User: How does a binder grip a surface made largely of alanines and nonpolar loop residues, with a few polar groups among them? That is the problem posed by this site on a GTA-gp10 family protein from Lichenihabitans psoromatis.

The target sequence is: MGERQYGVEAIFAGDPVRFDLRPDQASVESLEAAIGSPFAAFTRFRDGLWTISDIRMVLGHAYPDAVLMQGLTRVAAVDAAIVARPAATYAPLAIKILEAFLFGLAADQVRFVEGPAL

The starting design, an 84-residue minibinder, is: SAERARAVLRALFGGNPEKARTGYRHYRLAPDIVLASLGLSDSEREILVAFFRELREYERAGNNLRELTEEEMREMVERVAASA

The two are predicted to dock like this:
Amino acid sequence: MGERQYGVEAIFAGDPVRFDLRPDQASVESLEAAIGSPFAAFTRFRDGLWTISDIRMVLGHAYPDAVLMQGLTRVAAVDAAIVARPAATYAPLAIKILEAFLFGLAADQVRFVEGPAL
Amino acid sequence: SAERARAVLRALFGGNPEKARTGYRHYRLAPDIVLASLGLSDSEREILVAFFRELREYERAGNNLRELTEEEMREMVERVAASA
Repeated sequence: MGERQYGVEAIFAGDPVRFDLRPDQASVESLEAAIGSPFAAFTRFRDGLWTISDIRMVLGHAYPDAVLMQGLTRVAAVDAAIVARPAATYAPLAIKILEAFLFGLAADQVRFVEGPAL
Repeated sequence: SAERARAVLRALFGGNPEKARTGYRHYRLAPDIVLASLGLSDSEREILVAFFRELREYERAGNNLRELTEEEMREMVERVAASA
């Protein structure tokens, strides 16, 4: 019965970032307004039925805002990274963020690693 | 003006190197998205872009943005202000 982890650690835009959808009620309500049920979104993502907006909203809601300059929203910051890469690049990260939020991760599953550089 | 450039950069970053580094890294990836999101006046935008140019030159000189200090950031702010 190990401690479950609810954040995902990744290198994102050149920096280590911990993505966490946060359990406070206002954050959950905002996420649900953007993408609907997080469980339905997770299912949709695994079936390949995501939209770019889905990726943007999951990552944006999970992105830590304390490191951003005044006036730059988490969604805009994440969008900058998303549009710089092929459209599907961050779908696996979004899946893992939703998985961590919905079910928790084992400690050795917290780190998200992109595929090898080509 | 110099005073305005200092005020703009203080308002955006609060002298915080982590915010400067993070802002620059997102700007580098998609400058138009970052600038449009901020809703800056033309003069504020010019000041910000000049500051990001300082960070680009810092990185080009072989420096690590993760090691950017408050003192180094202040020096960059003063160089932007001097050319404002």

Advisor: It has to fit the nonpolar parts while accommodating the charges. On the target, the site spans a strand and loop around D15, a loop including V67 to L72, and a helical stretch from A76 to A84. All structures and binding changes here are computed, not measured. Each round is compared with the template, the best design up to that point.

User: Is the F13L/I33N variant predicted to bind more tightly or more loosely than the template?

Advisor: More loosely. Binder position 13, in helix 1, meets target M69 with either side chain. In helix 3, I33 rests against target D79, A80 and V83, whereas asparagine only grazes D79 and V83. Lost nonpolar packing is a plausible cause, but the two substitutions aren't separated.

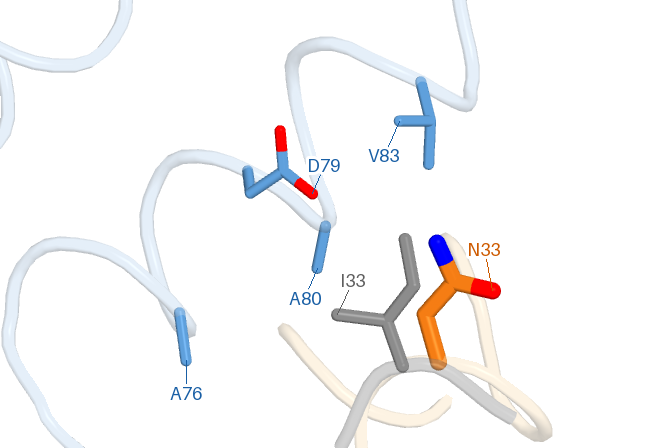
I33N near target A76, D79, A80 and V83, with the old side chain gray, the new one orange and target residues blue. The close-ups each come from a single predicted structure, whose polar contacts are dashed; only those that persist from model to model count as bonds in the text.

User: Consider K19M. Does it raise, lower or preserve predicted binding?

Advisor: It lowers it. K19, in binder helix 2, lies against target V67, L68 and M69. Methionine only skims that loop, and binder I33 loses target A80. Lysine's long carbon chain can serve as a packing surface, and it seems to fit better here.

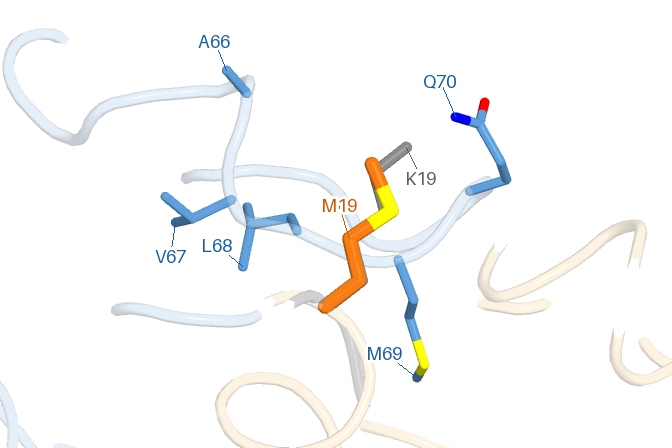
K19M beside target A66 through Q70.

User: Does L29I reduce modelled binding?

Advisor: Yes, greatly. L29, in binder helix 2, nestles among target A13, A81 and A84. The variant has no reliable pose, so its contacts are unknown. Isoleucine branches closer to the backbone, which may spoil the fit against such short side chains.

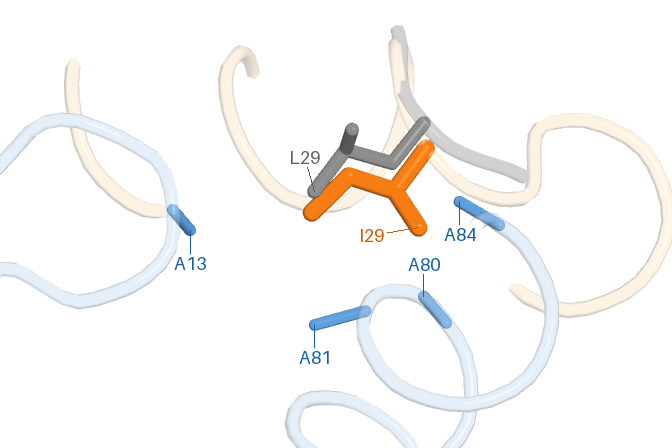
L29I laid onto the earlier design's pose, with target A13, A80, A81 and A84.

User: Say whether T22L/G23A raises predicted binding.

Advisor: It doesn't; it lowers it. Both helix 2 positions start with only glancing contacts. Leucine now reaches target D15 and V67, and alanine reaches target M69, while binder F52 loses M69. Contacts grow overall, so they don't explain the decline.

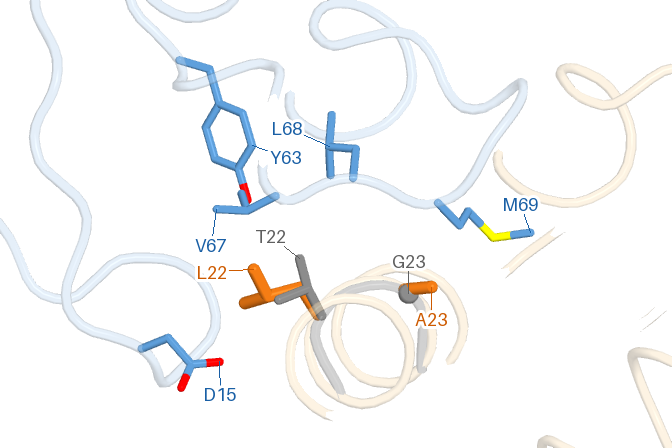
T22L/G23A with target D15, Y63, V67, L68 and M69.

User: Is E18V a gain-of-affinity substitution in the model?

Advisor: Yes, predicted affinity improves, and this becomes the template. Binder position 18, in helix 2, sits against target V67 before and after, so a nonpolar partner probably suits that valine better than a carboxylate does. Binder H26 also gains target A80 and binder V34 gains target L72, while binder K19 lets go of V67.

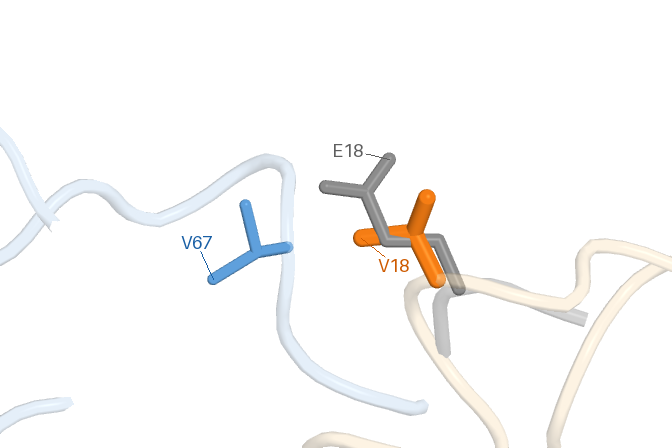
E18V next to target V67.

User: Against this new template, is L38Q expected to be a tighter or a looser binder?

Advisor: Looser. L38, in binder helix 3, covers target M69, G71 and L72. Glutamine keeps M69 and G71, but both it and binder V34 lose L72. A polar amide is likely a poor match for this greasy patch.

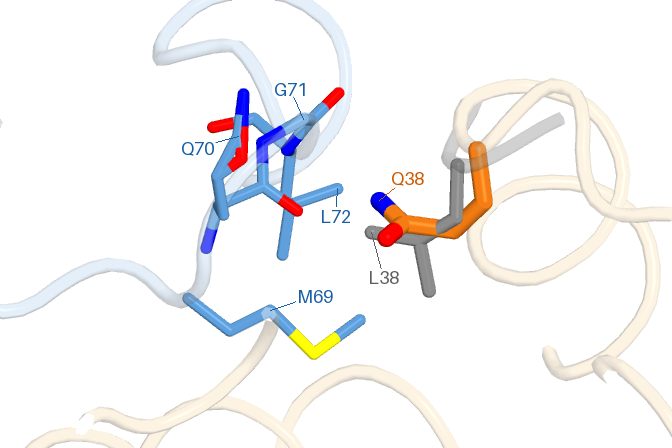
L38Q with target M69, Q70, G71 and L72.

User: What about R21A: is computed binding raised, lowered or preserved?

Advisor: Preserved, more or less, so the template stays. R21, in binder helix 2, forms a salt bridge with target D15, and alanine makes no lasting contact. Binder R25 and R66 also pair with D15, which may make this bridge dispensable.

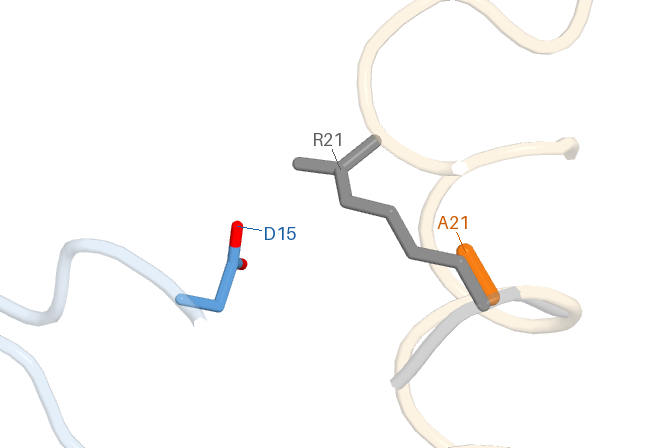
R21A near target D15.

User: Does H26F/A30S reduce predicted binding?

Advisor: No, it increases it, and both are carried forward. H26, in binder helix 2, touches target A13, A77 and A80 and hydrogen-bonds to the A77 backbone. Phenylalanine gives up that bond but extends its reach to target F12, Y63, L68 and A81, a largely nonpolar pocket. In the following binder loop, S30 keeps alanine's contact with target A80 and adds a hydrogen bond to its backbone. This round alone can't divide the credit.

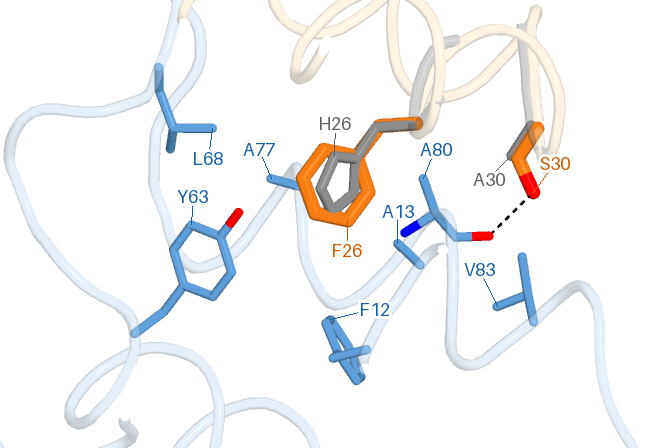
H26F/A30S among target F12, A13, Y63, L68, A77, A80 and V83.

User: Say whether L12K raises binding in the prediction.

Advisor: It doesn't; binding is essentially flat. L12, in binder helix 1, leans on target M69 and makes a backbone-to-backbone hydrogen bond with target Q70. Lysine keeps both and adds packing and hydrogen bonds with Q70. Those new bonds may merely replace ones made with water.

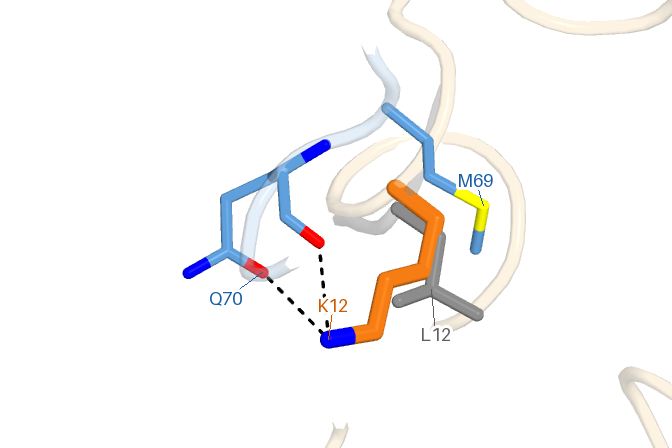
L12K beside target M69 and Q70.

User: Is A11Y predicted to gain affinity?

Advisor: No, it is about unchanged. Alanine in binder helix 1 hardly reaches target Q70, and tyrosine settles against it. However, binder L12 and L48 lose target M69, so the gain and losses may cancel.

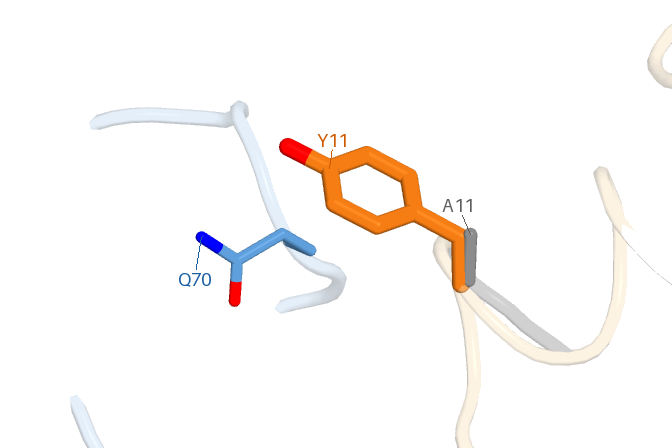
A11Y beside target Q70.

User: Does V18I come out tighter or looser in the model?

Advisor: Neither; it roughly matches the template. Isoleucine touches target V67 as valine does. Binder T22 gains V67, while binder L12 and L48 lose target M69. Either branched nonpolar residue seems adequate here.

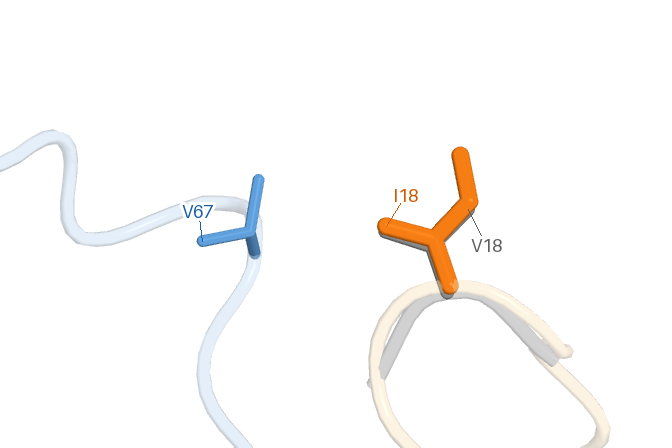
V18I next to target V67.

User: Consider L38F. Does predicted binding rise, fall or hold?

Advisor: It falls sharply. Leucine's contacts with target M69, G71 and L72 vanish, phenylalanine finds no stable partner, and binder F52 loses M69. The ring may be too bulky. Taken with L38Q, this suggests the position needs both nonpolar character and a suitable shape.

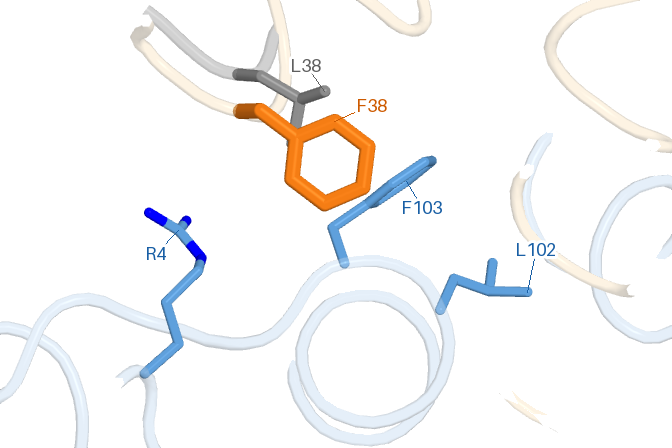
L38F with the old binder laid onto the new pose, showing target R4, L102 and F103.

User: Is R66T expected to reduce binding?

Advisor: No, predicted binding holds. From a binder loop, R66 hydrogen-bonds to the target G14 backbone and forms a salt bridge with target D15. Threonine only brushes D15. Binder R21 and R25 remain, and perhaps they suffice.

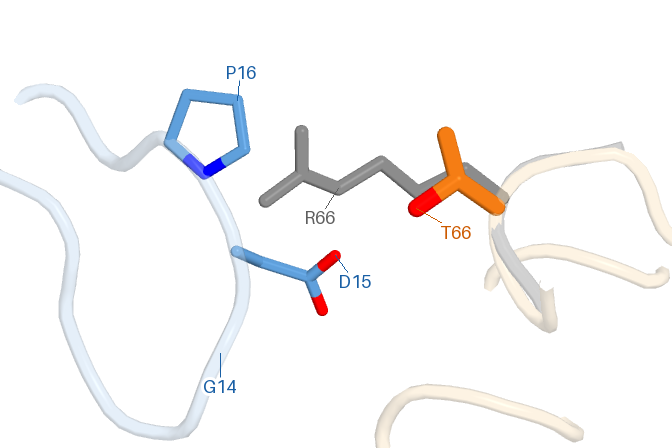
R66T near target G14, D15 and P16.

User: Say whether L12F/R25E raises computed binding.

Advisor: It doesn't; it lowers it. Phenylalanine at binder position 12 keeps the contact with target M69 and the backbone bond to target Q70. R25, in binder helix 2, lies along target G14 and D15 and pairs with the latter, whereas glutamate puts a negative charge beside that aspartate. Binder T22 gains contact with target V67, but repulsion may outweigh it. With two substitutions, the blame is tentative.

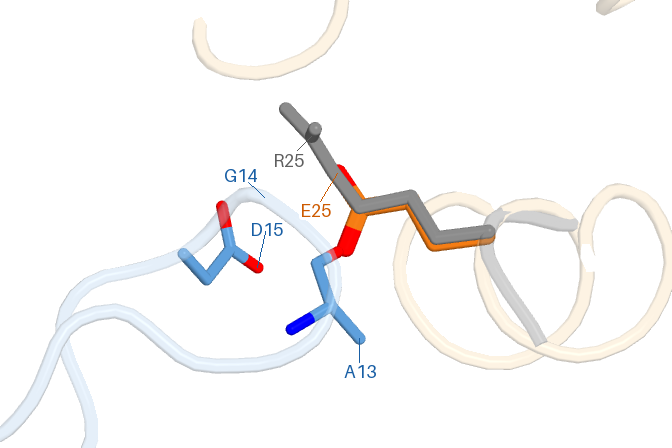
R25E near target A13, G14 and D15.

User: Does K19M/L38Q gain affinity in the model?

Advisor: No, predicted affinity drops steeply. Binder position 19 loses target L68, position 38 loses target L72, and binder L12 and L48 lose target M69. Each substitution is unfavorable alone on an earlier template, and together they appear to loosen the hold on this loop from both sides.

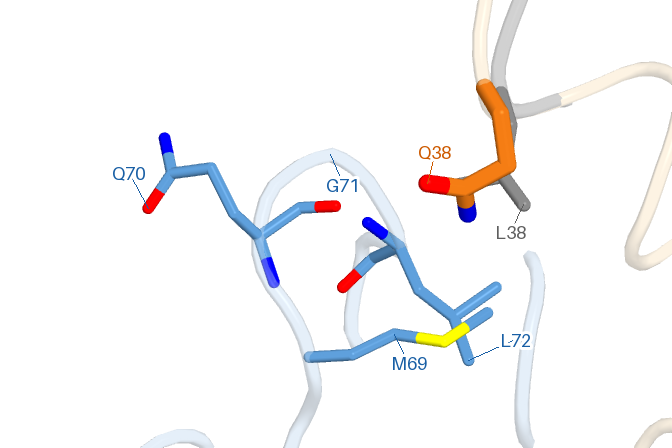
L38Q in the K19M/L38Q variant, with target M69, Q70, G71 and L72.

User: Is S30A a tighter or a looser binder by prediction?

Advisor: Neither; it is about level with the template. Alanine still touches target A80 but drops the hydrogen bond, and binder F26 loses target A81. Since reverting the serine makes so little difference, H26F probably accounts for the earlier gain, presumably by filling its pocket. The template keeps S30.

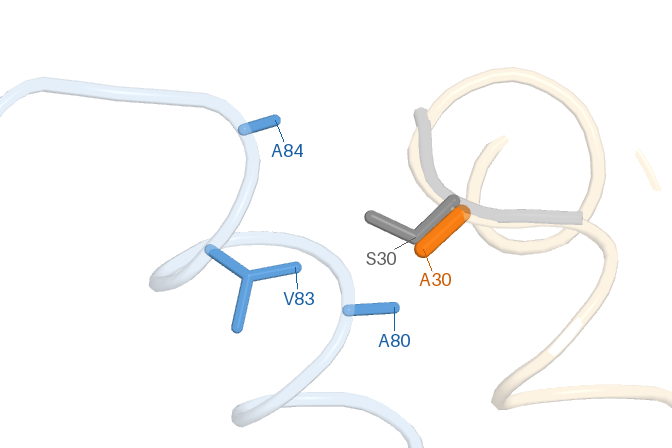
S30A with target A80, V83 and A84.

User: Does R21Y/R25L raise, lower or preserve modelled binding?

Advisor: It roughly preserves it. Both helix 2 salt bridges to target D15 disappear, with tyrosine grazing that residue and leucine resting on it. Binder T22 gains target V67, and binder R66 still pairs with D15. Position 25 apparently needn't be positive, at least in this combination.

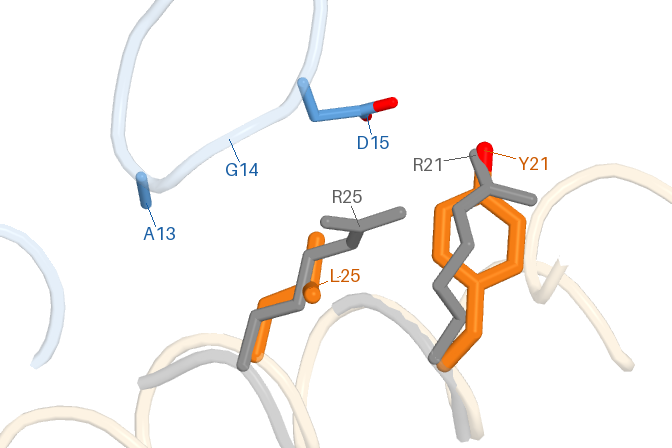
R21Y/R25L near target A13, G14 and D15.

User: Does L12F on its own reduce predicted binding?

Advisor: No, binding holds. Phenylalanine retains the contact with target M69 and the backbone bond to target Q70, though binder F52 loses M69. That points to R25E as the cause of the L12F/R25E decline. Since leucine is tolerated at position 25, repulsion is a likelier reason than the missing bridge.

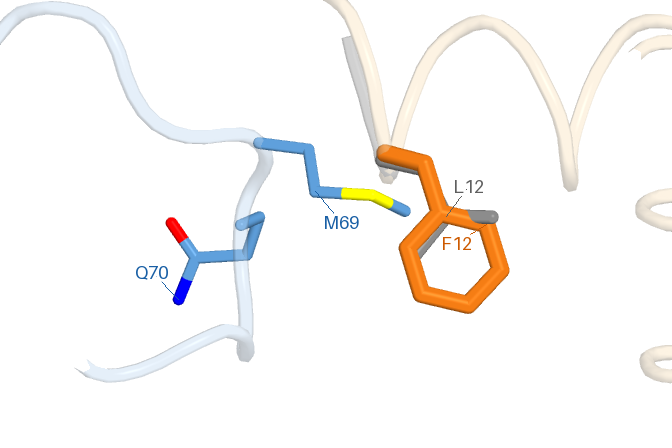
L12F beside target M69 and Q70.

User: Which design is best overall?

Advisor: The one carrying E18V/H26F/A30S. It is predicted to bind far better than the start, and its interface is modelled with confidence.

Its sequence is: SAERARAVLRALFGGNPVKARTGYRFYRLSPDIVLASLGLSDSEREILVAFFRELREYERAGNNLRELTEEEMREMVERVAASA

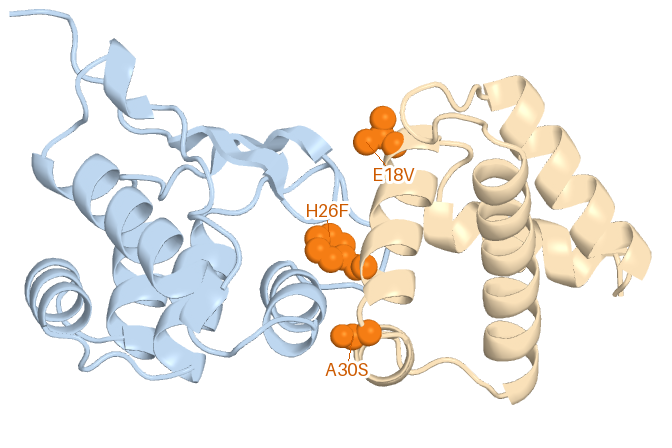
The whole final complex, with the target pale blue, the binder pale orange and side chains that differ from the start as orange spheres.

User: So what does this target want from a binder?

Advisor: The predictions favor well-fitted nonpolar packing. They favor phenylalanine at binder position 26, in the pocket by target F12, Y63 and L68, and leucine at 29, against target A13, A81 and A84. Along the target loop, they favor valine or isoleucine at binder position 18 against V67, lysine at 19 along L68 and M69, and leucine at 38 over M69, G71 and L72. Isoleucine at 33 looks worth keeping, though it is only changed as part of a pair.

There is more freedom elsewhere. Binder position 12 accepts leucine, lysine or phenylalanine, all keeping the backbone bond to target Q70, and position 30 accepts serine or alanine. No single salt bridge to target D15 seems essential, although every variant retains at least one.

The predictions argue against a negative charge at binder position 25, methionine at 19, isoleucine at 29, glutamine or phenylalanine at 38, and enlarging 22 and 23 together. Even a similar-looking nonpolar side chain can be costly where the fit appears close.